Modelling an antibody Fv against an Enterococcus DUF7448 protein

The target is a DUF7448 domain-containing protein from Enterococcus, possibly just one domain of it.

Target sequence: MWKDYVSLKELKKDLIFKKIVEWSESELILEDGTKLEVVCSEYDCCAYAGGEFKNVKLDAVITDIKIFDKGKRGYNGDGHTSYAEVVVYHNRNEIAKAKCTANDGNGGYYYSVCALKVKDKLCVVTDA

Starting antibody Fv: VH: QVQLQQSGPELVKPGASVKMSCKASGYPFINLIIGWVKQRTGQGLEWIGEIDLDKGEAYYNEKFKDKATLTADKSSNTAYMQLSSLTSEDSAVYFCARIRGKVTGALDYWGQGTTVTVSS VL: DIELTQSPASLSASVGETVTITCRASGNIDKLLAWYQQKQGKSPQLLVYKTSDLADGVPSRFSGSGSGTQYSLKINSLQPEDFGSYYCQHVDDDGVITFGGGTKLEIK

In silico complex, binder last:
């Protein structure tokens, strides 16, 4: 009921062995119409999360996806931003990357979650 | 600054009911979730349940399902807990706390507690 | 339901010492574990969430670790303000919160 997220392993099942045929900053579109989106899946008020794909290689088959933690920055009382990268691979070659962030808003009082979305499944990328 | 202000202490008789409040203040909240925790003197912490103030939806620990009723007033950012059919076992301090979203489930801001004393 | 067993139940230590408090879960909790400090007569305060992330304002002498069913809170170089009770906490997929039984840390 309360937990809305799946593992990256579970999310990958809908993506592996499919070609990327279109993309935008917020999404990859695969040959069967499946979308891989970067979304702000949770937030309160004045916090936000998200990410942007860049330099996507079209017609490349997805064989793996990894999420890399890139740390958290900020100061006590001012709030923090968490950073991560989502990297999409063909074999061992990077074919897409999204730089992702989540912040906890003014003073650190809020929260946000950056997630990958496929159909009705969400996988946490980073949160603050 | 986030602040959770709870209502004052209650001295009540067995069999009565009591309703306490937890008011959140600070920056504008739109997805506030308030949890409630019981602590008897010299004892540990027991989770009672939580309420989503935006949706008015409450979720309870099965142990407290027939004891506690959680409600909210979104316009004032206030959560309420009513305890019914009070016995000496209900004498405790009751804390409210903000739940920091679904991903962590951590209680990051706490009220000062409301002491309930059920006298015979 | 997941049960959390804290050990030790009580602990005496001197200022300057390093102590470790453990929390054992009855099943795998996927690192969704938090730690709280409670001083006598006060509300609990969040120290650590998601096993190892320090809450805002918590000194770096506190650290959390663990995986699977075994989790620890470590306090380096104890200060006078660190004495009190410590609780671990888990939340399951249904939003049910469970606390450990607590560890009382007293000055020797």
């Amino acid at each position: 009921m309360w937990k809305d997220y799946v593992s990256l392993k579970e999310l990958k099942k809908d993506l592996i062995f499919k070609k990327i045929v279109e993309w935008s900053e917020s999404e990859l579109i695969l040959e069967d119409g499946t979308k891989l989106e970067v979304v702000c899946s949770e937030y309160d008020c004045c916090a936000y999360a998200g990410g942007e794909f860049k330099n996507v290689k079209l017609d490349a088959v997805i064989t793996d996806i990894k999420i890399f933690d890139k740390g958290k920055r900020g100061y006590n009382g001012d709030g923090h931003t968490s950073y991560a990268e989502v990297v999409v691979y063909h074999n061992r070659n990077e074919i897409a990357k999204a730089k992702c962030t989540a912040n906890d808003g003014n003073g650190g009082y809020y929260y946000s979650v950056c997630a990958l979305k496929v159909k009705d499944k969400l996988c946490v990328v980073t949160d603050a | 600054q986030v602040q959770l202000q709870q209502s004052g202490p209650e001295l009540v008789k067995p069999g009565a009911s009591v309703k306490m409040s937890c008011k959140a203040s600070g920056y504008p909240f739109i997805n506030l979730i308030i949890g409630w925790v019981k602590q008897r003197t010299g004892q540990g912490l027991e989770w009672i349940g939580e309420i989503d103030l935006d949706k008015g939806e409450a979720y309870y620990n099965e142990k407290f399902k027939d004891k506690a009723t959680l409600t909210a007033d979104k316009s004032s950012n206030t959560a309420y807990m009513q305890l019914s059919s009070l016995t000496s076992e209900d004498s405790a301090v009751y804390f409210c706390a903000r739940i920091r979203g679904k991903v962590t489930g951590a209680l990051d801001y706490w009220g000062q507690g409301t002491t309930v004393t059920v006298s015979s | 339901d997941i049960e959390l067993t804290q050990s030790p139940a009580s602990l005496s230590a001197s200022v300057g010492e390093t102590v470790t408090i453990t929390c054992r879960a009855s099943g795998n909790i996927d690192k969704l574990l938090a730690w709280y400090q409670q001083k006598q007569g006060k509300s609990p305060q969040l120290l650590v969430y998601k096993t190892s992330d320090l809450a805002d304002g918590v000194p770096s002498r506190f650290s959390g670790s663990g995986s699977g069913t075994q989790y620890s809170l470590k306090i380096n170089s104890l200060q006078p303000e660190d004495f009190g009770s410590y609780y671990c906490q888990h939340v399951d997929d249904d939003g049910v919160i469970t606390f450990g039984g607590g560890t009382k840390l007293e000055i020797k």

The site combines loops around Trp2, Asp44 and Tyr109 with strand residues including Glu42, Lys72 and Asp127. Binder residues carry H: (heavy) or L: (light), target residues have no prefix, and numbering is sequential along each chain. All structures and effects on binding here are computed, not measured. Each round applies swaps to the incumbent, the best design so far.

Round 1. Next to the incumbent, the H:G101W variant is predicted to bind far worse. H:Gly101, in CDR-H3, only grazes Glu42 and Tyr111, and with tryptophan there no reliable complex emerges. The loop may lack room for a side chain, or need a backbone shape that glycine allows. The starting design stays.

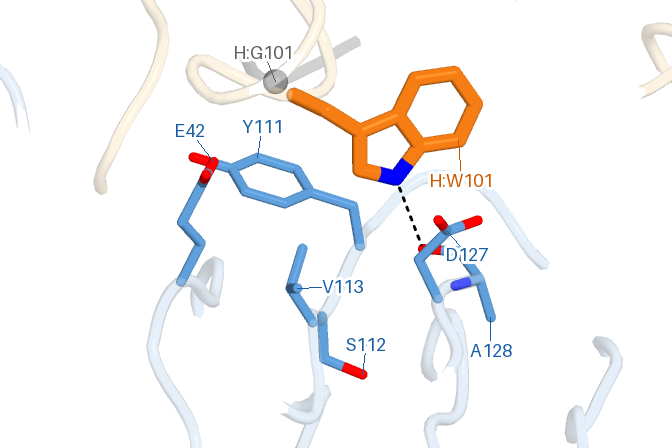
H:G101W near Glu42 and Tyr111, with the old side chain gray, the new one orange and target residues blue. Dashes in these pictures mark polar contacts in a single prediction; only those that persist from model to model count as bonds in the text.

Round 2. If L:K50Y + L:D94I were made, binding would probably be severely compromised. L:Lys50 in CDR-L2 forms a salt bridge with Asp127, while L:Asp94 in CDR-L3 brushes Met1 and Trp2. The variant cannot be placed with confidence and is dropped. Losing the charge pair is a plausible cause, but either swap could be responsible.

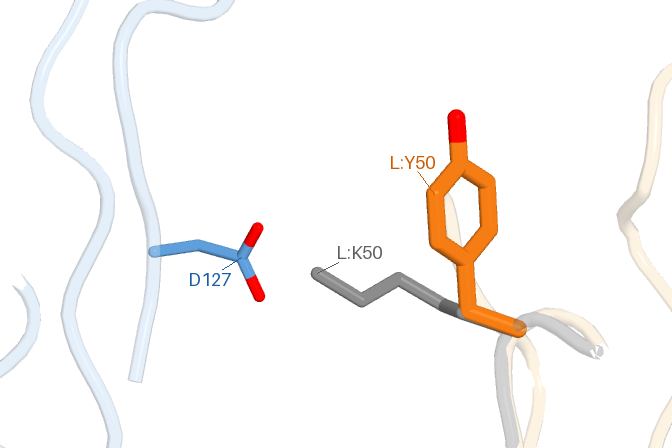
L:K50Y beside Asp127, with the variant laid onto the earlier design's pose.

Round 3. The pair H:Y27I + L:G95W is classed as affinity-neutral in the prediction. In CDR-H1, isoleucine packs against Tyr109 and Tyr110 as H:Tyr27 does, suggesting that an aromatic ring is optional. In CDR-L3, L:Gly95 skims Trp2 and its replacement merely skims Asp4. H:Arg100 gains packing on Tyr111 and H:Val103 on Asp127, but neither swap is kept.

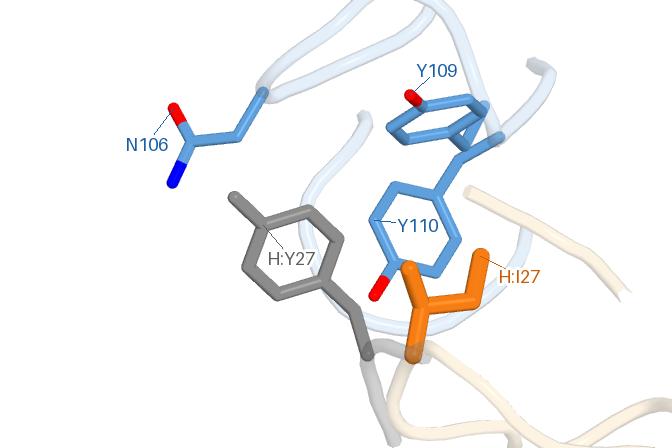
H:Y27I with Asn106, Tyr109 and Tyr110.

Round 4. Introduced into this binder, L:V91L is a predicted improvement for binding. Both valine and leucine at this CDR-L3 position pack against Trp2, and the longer leucine may fit the indole ring more snugly. Elsewhere, the H:Asn31 backbone gains a hydrogen bond to Tyr111. This variant becomes the incumbent.

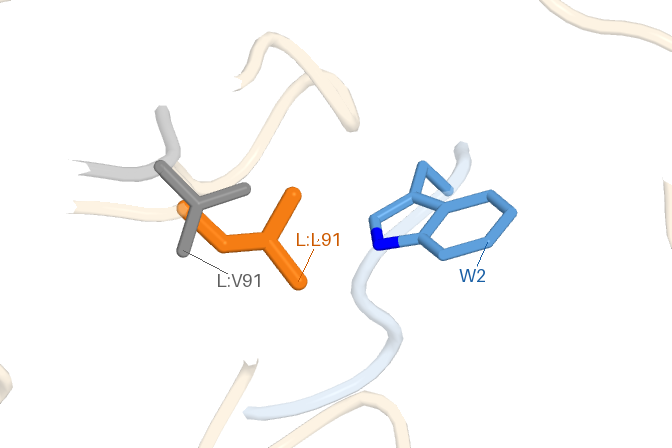
L:V91L next to Trp2.

Round 5. With the incumbent as the baseline, H:Y27T + H:G101R sharply lowers predicted affinity. The swaps replace the ring lying against Tyr109 and Tyr110 and the glycine near Glu42 and Tyr111, leaving no dependable pose. Round 1 makes bulk at H:101 the likelier culprit, though a small, polar threonine could also hurt. Both are discarded.

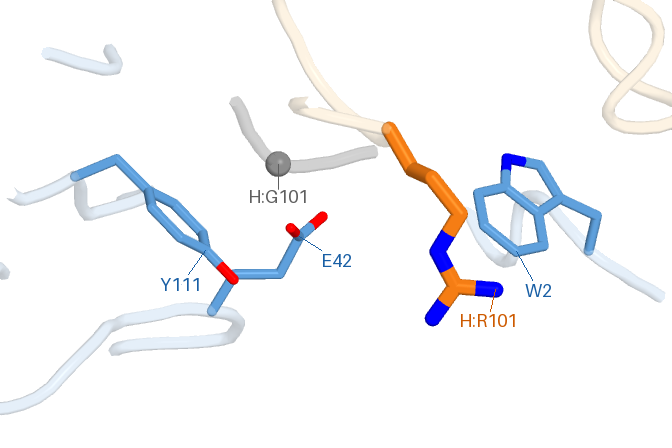
H:G101R near Trp2, Glu42 and Tyr111, with the variant laid onto the earlier design's pose.

Round 6. The L:D94Y variant is expected to bind far worse than the incumbent. L:Asp94 makes only glancing contact with Trp2, yet with tyrosine the model finds no convincing complex. So slight a contact does not explain the result. The aspartate stays.

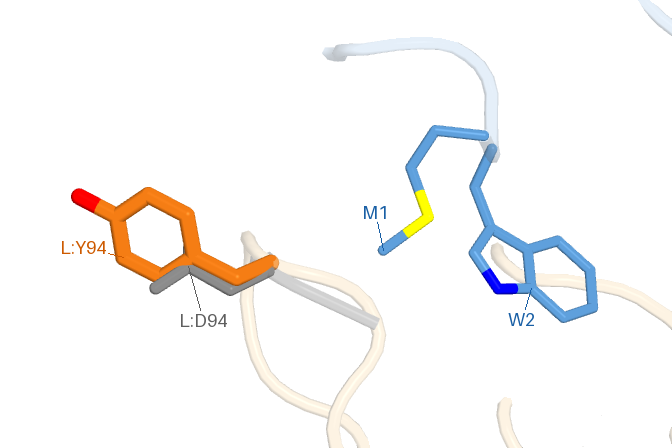
L:D94Y beside Met1 and Trp2.

Round 7. If H:R100K were made, binding would probably be about unchanged. H:Arg100 in CDR-H3 forms a salt bridge with Asp104, hydrogen-bonds to the backbones of Gly108 and Tyr110, and packs on Tyr111. Lysine keeps only the packing, while H:Val103 gains contact with Asp127. The polar network may therefore contribute less than its appearance suggests. Arginine is retained.

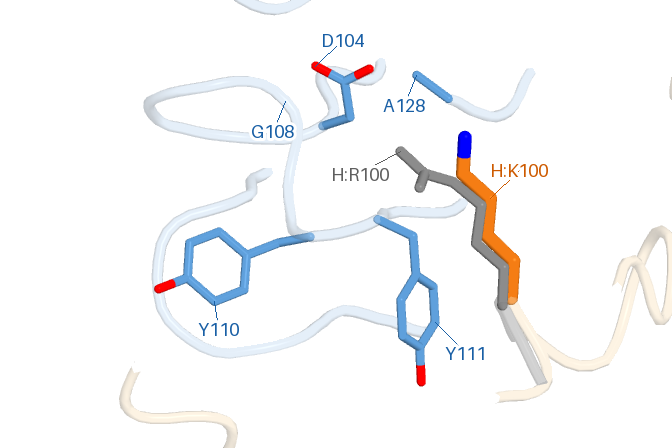
H:R100K with Asp104, Gly108, Tyr110 and Tyr111.

Round 8. For L:K50L, the computed verdict is strongly affinity-reducing. L:Lys50 both rests against Asp127 and pairs with its charge, whereas the leucine variant has no trustworthy pose and is rejected. Leucine offers a carboxylate no partner, so this salt bridge probably matters, which also fits round 2.

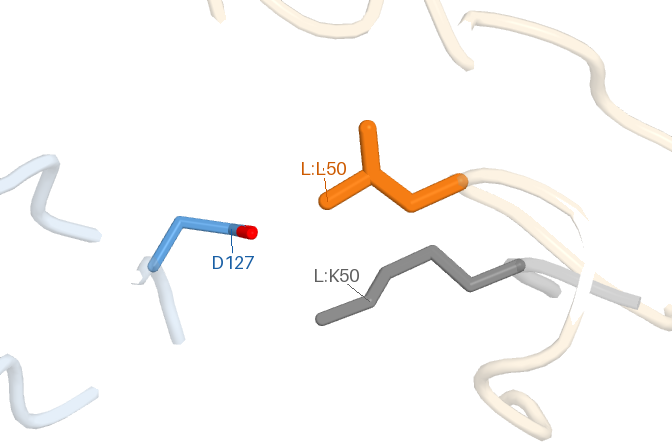
L:K50L facing Asp127.

Round 9. In this binder, H:E50W is predicted to be a neutral change. H:Glu50 in CDR-H2 packs on Trp2, and tryptophan covers Met1 as well. H:Asp52 gains a hydrogen bond to the Met1 backbone, and H:Val103 reaches Asp127. H:Lys102 trades its Glu42 contacts for a salt bridge with Asp4, and H:Asn31 loses its bond to Tyr111. Gains and losses may cancel, and the incumbent stands.

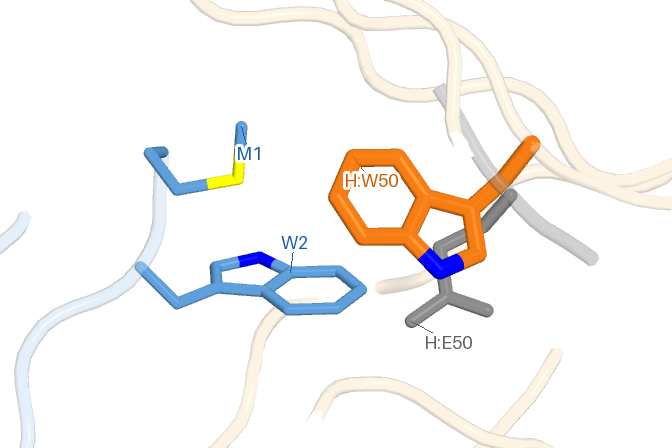
H:E50W beside Met1 and Trp2.

Round 10. Measured against the incumbent in the model, L:Y49S keeps predicted affinity near baseline. The framework residue L:Tyr49 hydrogen-bonds to Lys72, while the shorter serine makes no lasting contact. L:Leu91 also slips off Trp2, but new polar links join H:Tyr27 to Asp44, H:Glu50 to the Met1 backbone and H:Lys102 to Asp4. The Lys72 bond looks dispensable, though the swap is not adopted.

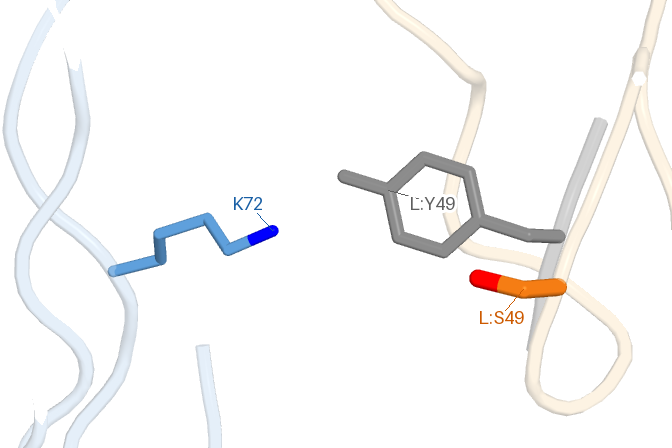
L:Y49S near Lys72.

Round 11. Next to the incumbent, the H:I30E + L:Y49L variant is predicted to bind about equally well. H:Ile30 in CDR-H1 packs on Tyr43, Asp44 and Cys45. Glutamate keeps only the Cys45 packing and the backbone hydrogen bond to Asp44, which needs no particular side chain. L:Leu49 cannot hydrogen-bond to Lys72, and H:Arg100 loses its bond to Gly108. These losses seem tolerable, but nothing is carried forward.

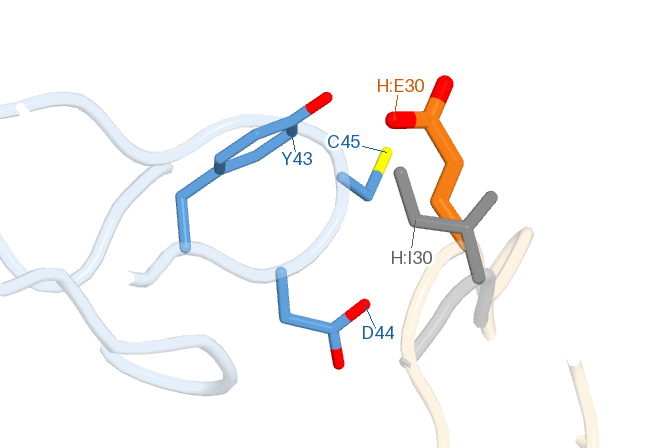
H:I30E with Tyr43, Asp44 and Cys45.

Round 12. If H:G101W were made in the present incumbent, binding would probably be badly compromised. As in round 1, replacing the glycine beside Glu42 and Tyr111 leaves no credible complex. L:Leu91 evidently does nothing to help the loop accommodate tryptophan, and the glycine stays.

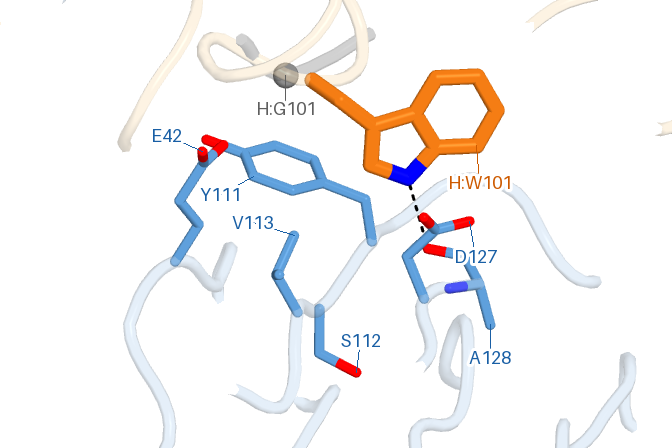
H:G101W among Glu42, Tyr111, Val113 and Asp127.

Round 13. The prediction classes H:Y27L as affinity-enhancing. Leucine packs on Tyr109 and Tyr110 just as tyrosine does, and H:Asn31 loses its backbone bond to Tyr111, so the contacts do not explain the gain. Leucine's shape may simply fit better, since isoleucine, tried only alongside another swap, gave no advantage. This is the new incumbent.

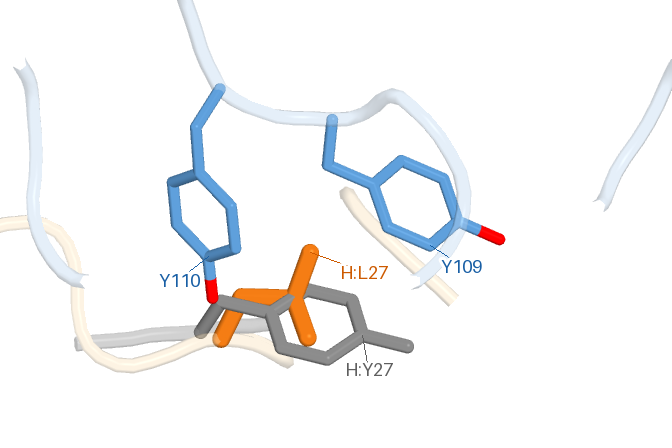
H:Y27L against Tyr109 and Tyr110.

Round 14. Introduced together, H:E50W + L:D94Y are a predicted improvement for binding. H:Trp50 gives up glutamate's hydrogen bond to Trp2 but keeps the packing, and L:Tyr94 turns a faint touch into packing on Met1. H:Lys102 gains a hydrogen bond to the Trp2 backbone, L:Asp93 packs on Lys3 and H:Phe29 on Tyr109, while H:Tyr59 leaves Trp2. Separately, the tryptophan was predicted neutral and the tyrosine very harmful. The rings may cooperate around the target's N-terminus, although H:Leu27 is also new since those rounds. Both swaps join the incumbent.

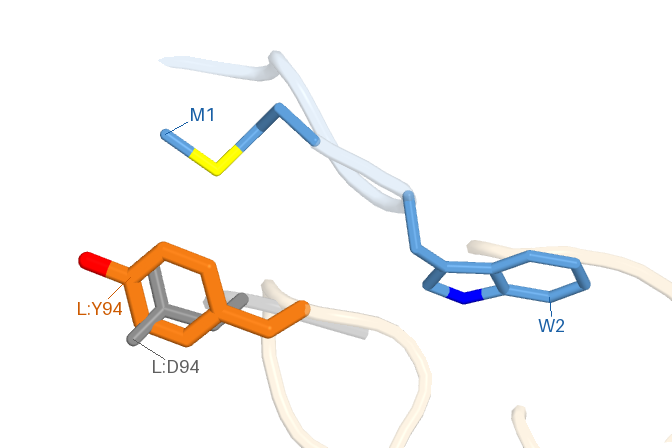
L:D94Y with Met1 and Trp2.

Round 15. Relative to the incumbent, H:R98G greatly lowers predicted affinity. H:Arg98, at the base of CDR-H3, hydrogen-bonds to the backbone of Tyr109, and with glycine no binding pose can be assigned reliably. The swap removes that anchor and may also loosen the loop. It is rejected.

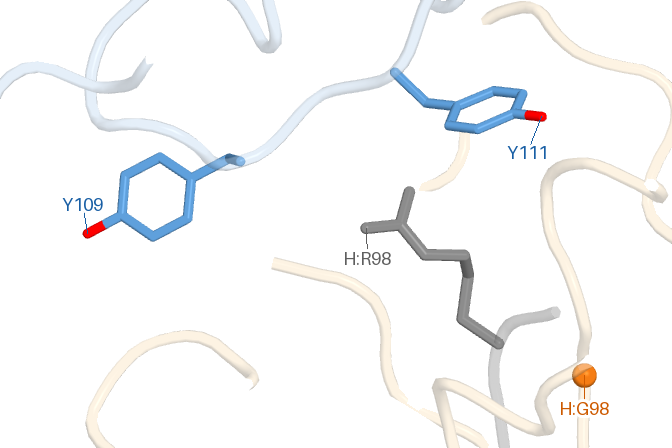
H:R98G near Tyr109 and Tyr111.

Round 16. The H:F29L + H:I30L variant is predicted to bind far worse than the incumbent. H:Phe29 in CDR-H1 spans Asp44, Tyr109 and Tyr110, but leucine reaches only Tyr110. H:Leu30 keeps the backbone bond to Asp44 and the Cys45 contact but stops packing on Asp44. Since H:Glu30 was tolerated with similar contacts in round 11, the missing phenyl ring is the likelier cause, though neither swap is isolated. Both are dropped.

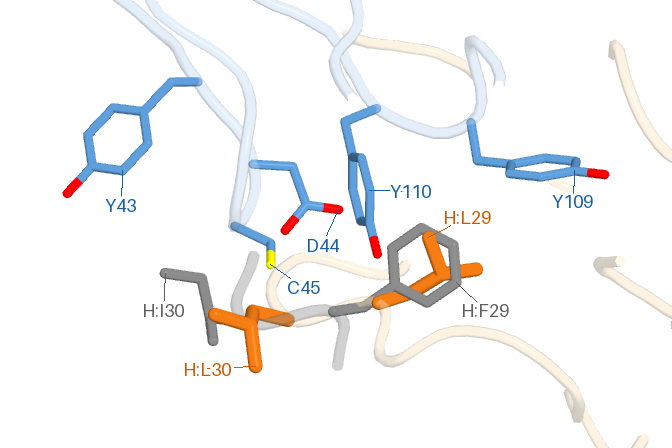
H:F29L + H:I30L with Asp44, Cys45, Tyr109 and Tyr110.

The best design is the incumbent from round 14, carrying H:Y27L + H:E50W + L:V91L + L:D94Y. It is predicted to bind far better than the start, with moderate confidence in its modelled interface.

Final design: VH: QVQLQQSGPELVKPGASVKMSCKASGLPFINLIIGWVKQRTGQGLEWIGWIDLDKGEAYYNEKFKDKATLTADKSSNTAYMQLSSLTSEDSAVYFCARIRGKVTGALDYWGQGTTVTVSS VL: DIELTQSPASLSASVGETVTITCRASGNIDKLLAWYQQKQGKSPQLLVYKTSDLADGVPSRFSGSGSGTQYSLKINSLQPEDFGSYYCQHLDDYGVITFGGGTKLEIK

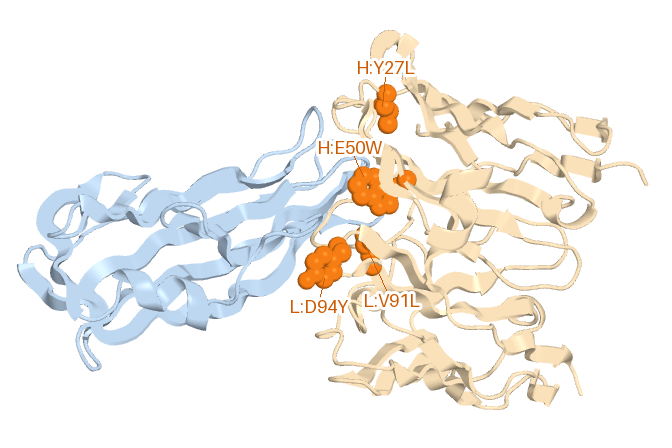
The final complex, with the target pale blue, the binder pale orange and side chains that differ from the start as orange spheres.

The predictions favor a hydrophobic cradle for the target's N-terminus. L:Leu91, H:Trp50, H:Ile33 and H:Ile99 surround Trp2, and L:Tyr94 covers Met1, though that tyrosine is supported only alongside H:Trp50 and H:Leu27. Around Tyr109 and Tyr110, they favor leucine at H:27, probably phenylalanine at H:29, and arginine at H:98 to hold the target backbone. Asp127 appears to want a positive partner, supplied by L:Lys50. H:Val103 packs on Tyr5, Val113 and Val124 and H:Asn31 bonds to Tyr43 and Asp44, but neither was varied.

The Lys72 hydrogen bond from L:49 and the Asp104 salt bridge from H:100 look negotiable. The changes the predictions warn against are bulk in place of H:Gly101, an uncharged residue at L:50, removal of the H:Arg98 side chain, leucines at H:29 and H:30 together, and tyrosine at L:94 on its own.